Replacements in an antibody Fv against a Knr4/Smi1-like protein

The binder covers two helical stretches of a Knr4/Smi1-like domain-containing protein and the loops beside them, a surface that mixes aliphatic side chains with acids and amides. All the structures and outcomes here come from a model's predictions, and none from an experiment.

Target sequence: MNKNKLINLINENKEPDDFTGGVDERQINLVQDTLNLKLPESYKWFLSNYGSGGLFGVDILGIAKSNIATVIIETESYRNLGINDNLVVIEDIDEYAYCLDTSKMASNECPVIAWDKQTGLDDYNTAENFYEFLYQRLQDAKEAWEEDF

Starting Fv: VH: DVQLQESGPSLVKPSQTLSLTCSVTGDSITNRFWSWIRKFPGNRLEYMGYVYYDGSTGYNPSLKSRISITRDTSKNQYYLDLNSVTTEDTATYYCANTRRYYWGQGTLVTVSA VL: DIVLTQSPATLSVTPGNSVSLSCRASQSVYFYLHWYQQKSHESPRLLIKYVFIQNSGIPSRFRGRGRGTRFRLSINSVETEDFGMYFCQQLYTPLITFGGGTKLEIK

Modelled complex:
């Protein structure tokens, strides 16, 4: 299952300060209540264990123990640019904002889509759930990192 | 587009129950918070309370014994009941989702004999 | 219950001048604070969300700053359409609260 592979990948490669640190259920509810939506269990797991951050240049938005919530700030900024209110921005890169599509929640999981910054299209699924997204994202970034190193 | 519309009486007698309906189009009232807010003649805003996605509620402590917020998800409506009103309850009443920035037009309710 | 205290209660200003409105929270609300404008007979209009983020369509002369318990809304070069009521609102807790408001009026 992708969760166990993801845990192993992170544990084998993480260093101090790669992640801001896990947060509690009150802080996870603060994100859900503030954005007025339900988060998938996979992303809540990430917040609970890591908060925000990533590896190999991948930087996943989240919430820190200090209540600084990059996921809220970026999502609310992109709402000004026209993304659907049910999208949660989890990574911002040059061409795309990767988003949880909470409008398609099923069994406490939802797909990850790439929101195209130039066209505003939001119909490109990049992963079936957050576990799959993060695993593939980190694996691809690790390969690129190792080729350049 | 999301629209919120208040409906109900504009005049209520003291000691009666004020009952209002909020009709929501363009969004589901099962999204986390849906609220009632009132503005008094002196322009003070008071958050009255909310209904949450699971049907649970939270109320302003100053209103706790008198207020009830309920919903009907099949009609996409939620409701305010404020019991035992007095002239001090005269206000413009708004339904709102302040976390997604939706406000109704407001309805003035006057409490008088 | 988090109390928001706004000052001053009334602010008279000549158009073209700049003003700063204050909001103080009884306990930290971190950055979970919004600013609204309300003109007579209108619903509240969101100006600034999360202390710093101008809402869509809001002029750049409206700027927010602060954190924790102390917040300010600045209006540079006030225009005649800016007169009205201004409220701060915290959303750190499920039961949100509003400040008492500042009335911005022509001098």
């Amino acid at each position: 299952m992708n969760k166990n592979k993801l845990i192993n990948l992170i544990n084998e490669n993480k260093e101090p300060d790669d992640f801001t640190g896990g947060v509690d259920e009150r802080q996870i509810n603060l994100v859900q209540d503030t954005l007025n939506l339900k988060l998938p269990e996979s992303y809540k797991w990430f917040l609970s264990n890591y908060g925000s951050g990533g590896l190999f240049g991948v930087d996943i938005l989240g919430i820190a123990k200090s209540n600084i919530a990059t996921v809220i700030i970026e999502t609310e900024s992109y709402r000004n640019l026209g993304i659907n209110d049910n999208l949660v921005v989890i990574e911002d890169i040059d061409e795309y904002a990767y988003c949880l599509d909470t409008s398609k929640m099923a069994s406490n999981e939802c797909p990850v889509i790439a929101w195209d910054k130039q066209t505003g299209l939001d119909d490109y699924n990049t992963a079936e759930n957050f576990y799959e997204f993060l695993y593939q994202r980190l694996q691809d970034a690790k390969e690129a990192w190792e080729e350049d190193f | 587009d999301v629209q919120l519309q208040e409906s109900g009486p504009s005049l209520v007698k003291p000691s009666q129950t004020l009952s209002l309906t909020c009709s929501v189009t363009g969004d589901s009232i099962t999204n986390r918070f849906w609220s009632w807010i009132r503005k008094f003649p002196g322009n003070r805003l008071e958050y009255m309370g909310y209904v949450y996605y699971d049907g649970s509620t939270g109320y302003n402590p100053s209103l706790k014994s008198r207020i009830s917020i309920t919903r009907d998800t099949s009609k996409n409506q939620y409701y305010l009941d404020l019991n035992s009103v007095t002239t001090e309850d005269t206000a413009t009443y708004y339904c709102a989702n302040t976390r997604r920035y939706y406000w109704g037009q407001g309805t003035l309710v006057t409490v008088s004999a | 219950d988090i109390v928001l205290t706004q000052s001053p209660a009334t602010l008279s200003v000549t158009p073209g001048n700049s003003v700063s409105l204050s909001c103080r929270a009884s306990q930290s609300v971190y950055f979970y604070l919004h600013w609204y404008q309300q003109k007579s007979h209108e619903s509240p209009r969101l100006l600034i969300k999360y202390v710093f983020i101008q809402n869509s369509g809001i002029p750049s002369r409206f700027r927010g700053r602060g954190r924790g318990t102390r917040f300010r809304l600045s209006i540079n070069s006030v225009e005649t359409e800016d007169f009205g009521m201004y409220f701060c609102q915290q959303l750190y807790t499920p039961l949100i609260t509003f400040g008492g408001g500042t009335k911005l009026e022509i001098k």

Binder residues carry HC (heavy chain) or LC (light chain), and residues without a chain label are the target's. Numbering runs sequentially along each chain rather than following an antibody scheme. At the start, the HC mainly covers D33, N36 and D85, while the LC lies over L30, T34 and the stretch from N67 to N80. Each mutant is built on and compared with the baseline, the best design so far.

The first mutant is Y to V at LC position 32, in CDR-L1. The model suggests this leaves affinity far lower than before. The tyrosine rests against L30, T34 and I72 and hydrogen bonds to the N67 backbone, whereas valine only grazes T34. It is probably too short to span this patch, and the baseline stays.

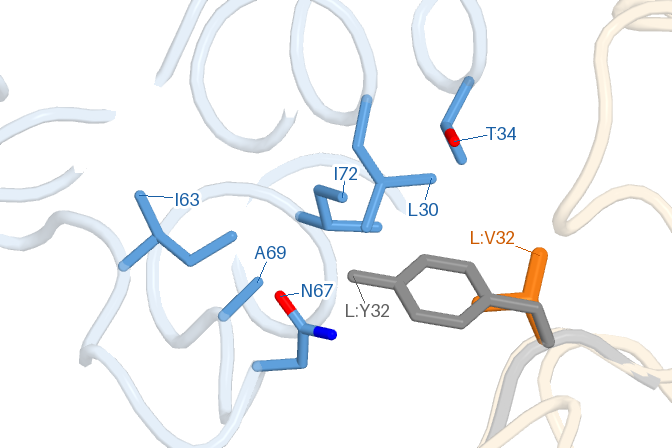
Y to V at LC position 32 near L30, T34, N67 and I72, with the old side chain gray, the new one orange and target residues blue. Here and below, any dashes link polar atoms that lie close in one sampled model; the text goes by what most predictions agree on, which may be fewer bonds.

Next come R to F at HC position 32 and S to D at LC position 28. Relative to the baseline, predicted binding improves. In CDR-H1, the arginine only brushes N36 and L37, but phenylalanine lies against Q32, D33, N36, L37 and K38. LC position 28 has no lasting target contact either way. The ring's broader packing is the likelier explanation, though the replacements are not tested separately. Both enter the baseline.

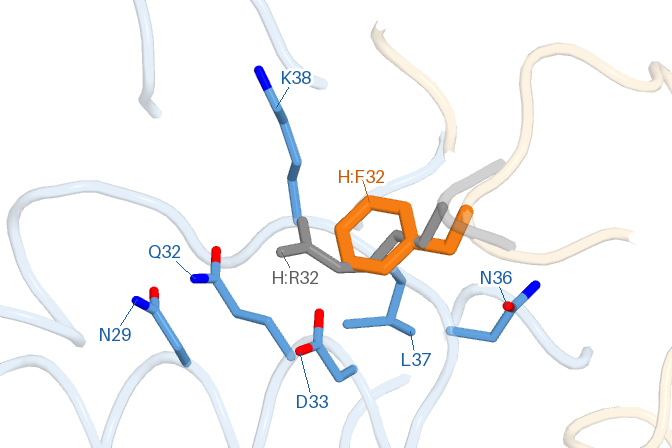
R to F at HC position 32, with Q32, D33, N36, L37 and K38.

Now take Y to F at LC position 30, F to W at LC position 31 and Y to T at LC position 32. What this does, basically, is sharply reduce predicted binding. The original CDR-L1 rings cover S66, N67, A69, I72, I73, L30 and T34, and the model cannot place the mutant reliably. Shortening LC Y32 again is a plausible cause, but the other replacements may contribute. None is kept.

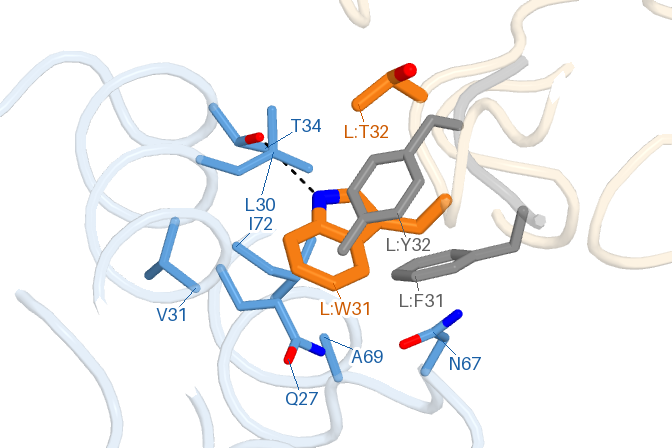
F to W at LC position 31 and Y to T at LC position 32, near L30, T34, N67, A69 and I72.

With R to K at HC position 100 and K to L at LC position 49, the binder is predicted to hold the target much less firmly. In the baseline, HC R100 in CDR-H3 hydrogen bonds to the N36 backbone and forms a salt bridge with D85. The framework residue LC K49 pairs with E76 and hydrogen bonds to N80. Lysine keeps arginine's charge with fewer hydrogen bond donors, and leucine offers neither charge nor donors. With no trustworthy structure for the mutant, either could be responsible, and both are dropped.

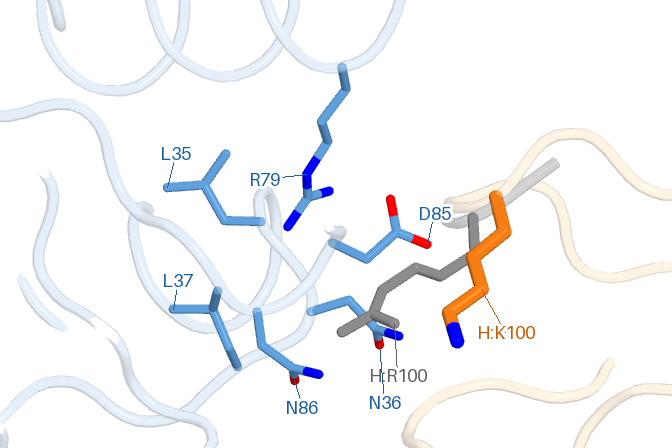
R to K at HC position 100, with N36, R79, D85 and N86.

Another mutant combines Y to W at HC position 53, R to N at HC position 99 and Y to I at LC position 50. Compared with the baseline, it shows a large loss of predicted affinity. Beforehand, HC Y53 has no stable contact, HC R99 leans on N36, and LC Y50 in CDR-L2 covers T34, I72 and E76. Losing that last ring could matter, but the mutant's placement is too uncertain to tell. The baseline stands.

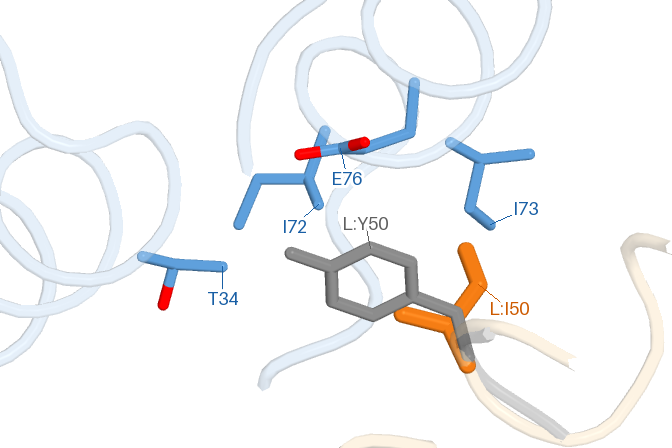
Y to I at LC position 50, laid onto the earlier design's pose, with T34, I72, I73 and E76.

For Y to N at LC position 30, F to W at LC position 52 and N to S at LC position 55, computed binding strength seems far lower than for the baseline. LC N30 hardly reaches S66 and N67, where tyrosine packed, and LC W52 loses the phenylalanine's contact with I73. Position 55 only skims N80 with either residue. Lost packing at positions 30 and 52 may explain the result, and the set is discarded.

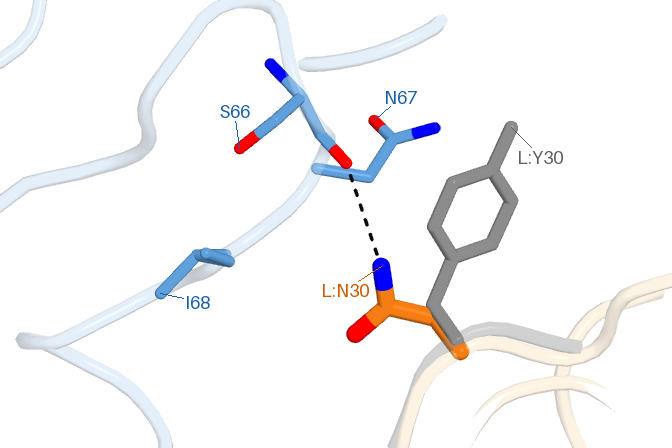
Y to N at LC position 30, with S66, N67 and I68.

The model suggests that I to L at LC position 53 leaves affinity about where it was. This CDR-L2 side chain shifts from I73 to E76 and S77. Meanwhile LC Y50 picks up I73, LC F52 lets go of it, and LC K49 loses its packing against E76. It looks like an even trade, and the baseline keeps isoleucine.

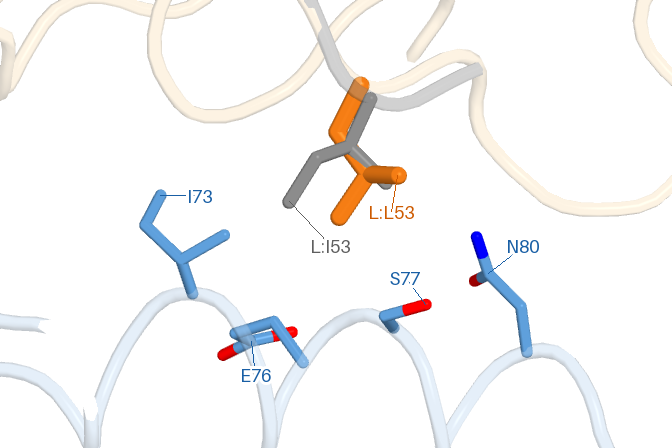
I to L at LC position 53, with I73, E76, S77 and N80.

Next is Y to F at LC position 50, and predicted binding improves over the baseline. The ring still covers T34, I72 and E76, but the hydrogen bond to E76 goes with the hydroxyl. E76 has other polar partners in LC K49 and HC Y101, so perhaps that bond did not repay the cost of taking the hydroxyl out of water. The contacts alone do not explain the gain. LC F50 is carried forward.

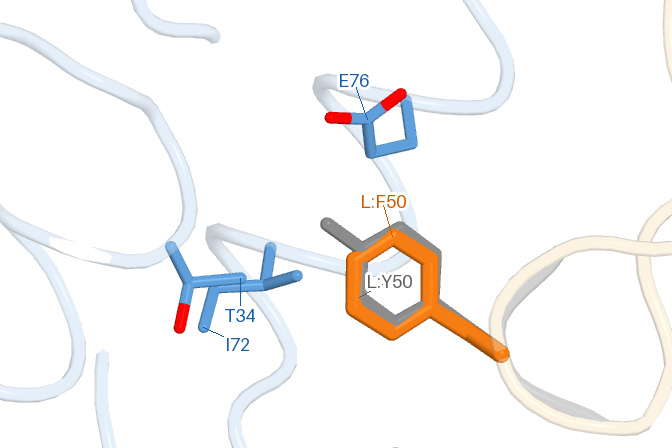
Y to F at LC position 50, with T34, I72 and E76.

Then come K to Y at LC position 49, F to H at LC position 50 and N to T at LC position 55. What they do, according to the model, is greatly reduce binding. They remove the charge that pairs with E76 and put a smaller, more polar ring where phenylalanine met T34 and I72. Position 55 had little contact to lose. No dependable bound structure emerges, so these are only candidate causes, and the baseline is unchanged.

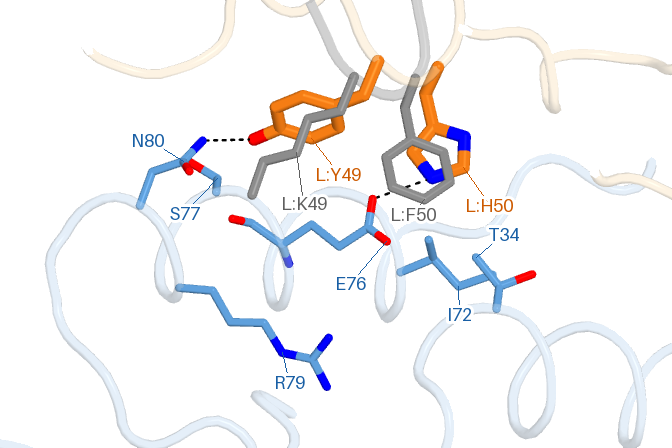
K to Y at LC position 49 and F to H at LC position 50, with T34, I72, E76 and N80.

With Y to L at HC position 53, Y to I at LC position 30 and I to L at LC position 53, the binder is expected to hold the target more firmly. HC L53 in CDR-H2 just brushes K38, and LC L53 again moves from I73 to E76 and S77. LC I30 trades S66 for I68 while keeping N67, and LC F31 also gains I68. Some contacts go, including the hydrogen bond from LC Y32 to N67. The LC position 53 replacement was neutral alone, so new hydrophobic packing on I68 is an appealing explanation, although nothing isolates it. All three join the baseline.

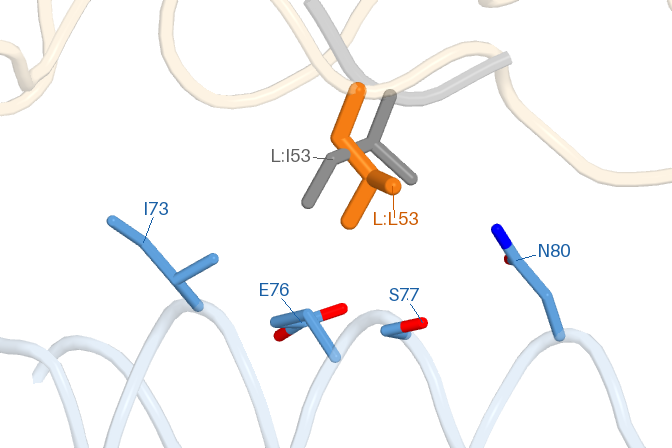
I to L at LC position 53, shown with I73, E76, S77 and N80.

In comparison to the baseline, the binder carrying S to F at LC position 56 shows essentially no change in predicted affinity. Both side chains sit against N80, and elsewhere HC F32 loses K38. The larger ring finds no new partner at this edge of CDR-L2, and serine stays.

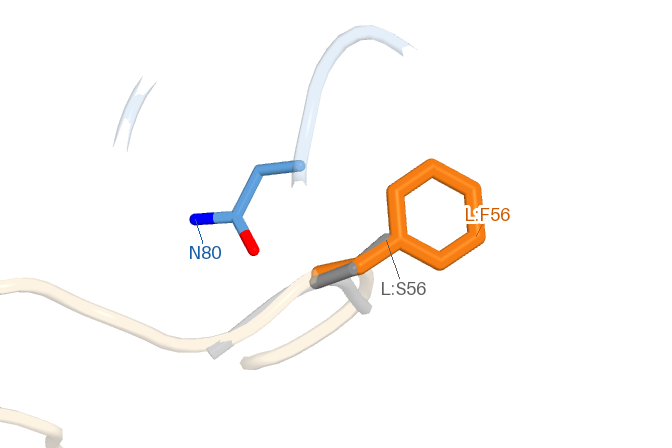
S to F at LC position 56, beside N80.

Modelled binding strength for F to L at LC position 50 seems lower than for the baseline. Leucine keeps E76 but loses T34 and I72, and new contacts elsewhere, such as LC R67 with I68, apparently do not compensate. Hydrophobicity alone seems insufficient without the ring's reach, so phenylalanine remains.

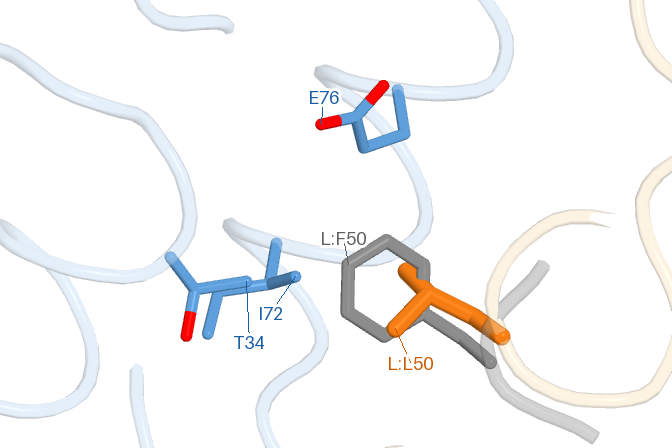
F to L at LC position 50, with T34, I72 and E76.

The model suggests that F to R at HC position 32 with F to Y at LC position 50 leaves affinity far lower than before. Arginine packs only against N36, giving up D33, L37 and K38, while tyrosine restores the hydrogen bond to E76. Both are starting residues, and the result agrees with the earlier gains from replacing them. Neither is retained.

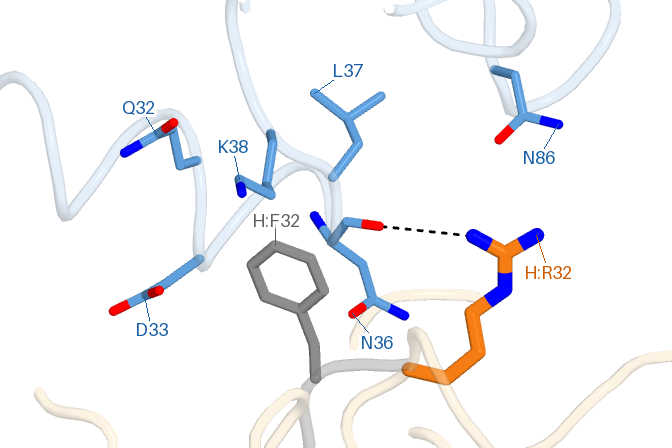
F to R at HC position 32, with D33, N36, L37 and K38.

The next mutant has F to R at HC position 32, F to W at HC position 33 and R to L at HC position 99. Relative to the baseline, predicted binding deteriorates badly. HC R32 again loses D33, L37 and K38, though it hydrogen bonds to N86. HC W33 keeps D33 and adds packing and a backbone hydrogen bond at N36, and HC L99 settles against N36, which arginine only grazed. These additions may fail to offset the missing HC F32, but their separate effects are unknown. The baseline holds.

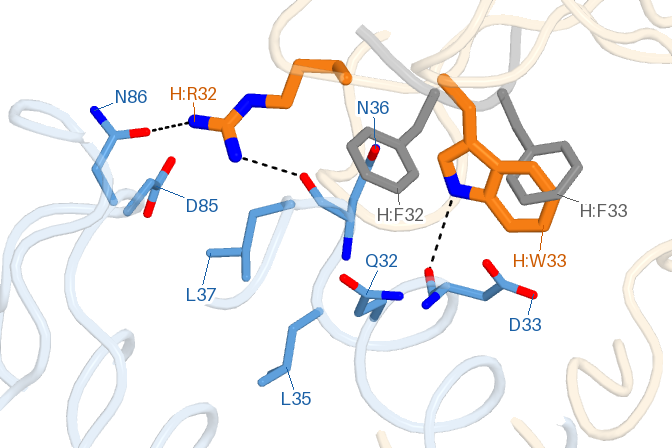
F to R at HC position 32 and F to W at HC position 33, with D33, N36, L37 and N86.

Now consider F to K at HC position 32 and Y to L at LC position 32. What this pair does is cut predicted binding steeply. Lysine keeps only N36, and leucine keeps L30 but loses T34 and I72. LC I30 and LC F31 also come off I68. New HC hydrogen bonds to N36 apparently cannot make up for the lost packing, and the pair is left out.

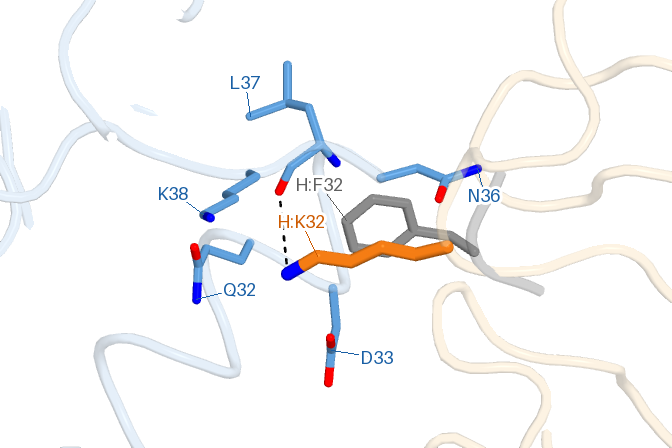
F to K at HC position 32, with D33, N36, L37 and K38.

The best design overall therefore carries HC F32 and L53 with LC D28, I30, F50 and L53. It is predicted to bind far better than the starting Fv, and the model is confident in its interface.

Final Fv: VH: DVQLQESGPSLVKPSQTLSLTCSVTGDSITNFFWSWIRKFPGNRLEYMGYVYLDGSTGYNPSLKSRISITRDTSKNQYYLDLNSVTTEDTATYYCANTRRYYWGQGTLVTVSA VL: DIVLTQSPATLSVTPGNSVSLSCRASQDVIFYLHWYQQKSHESPRLLIKFVFLQNSGIPSRFRGRGRGTRFRLSINSVETEDFGMYFCQQLYTPLITFGGGTKLEIK

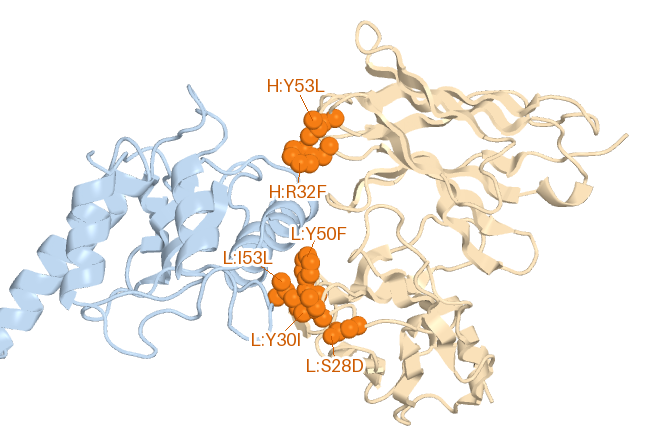
The final complex, with the target pale blue, the binder pale orange and side chains that differ from the start as orange spheres.

For this target, the predictions favor aromatic packing supported by polar contacts. The clearest cases are phenylalanine at LC position 50, which beats both tyrosine and leucine over T34 and I72, and tyrosine at LC position 32, which reaches across L30, T34 and I72. Evidence from combined replacements also favors phenylalanine at HC position 32, along D33 to K38, and isoleucine at LC position 30, beside LC F31 on I68.

The favored design keeps LC K49 and HC Y101 on E76, HC R100 on the N36 backbone and HC Y52 on D33, though none is tested alone. Extra bulk at LC position 56 brings no predicted benefit. The predictions argue against shrinking the rings at LC positions 32 and 50 and, less directly, against a basic residue at HC position 32 or removing the charge at LC position 49.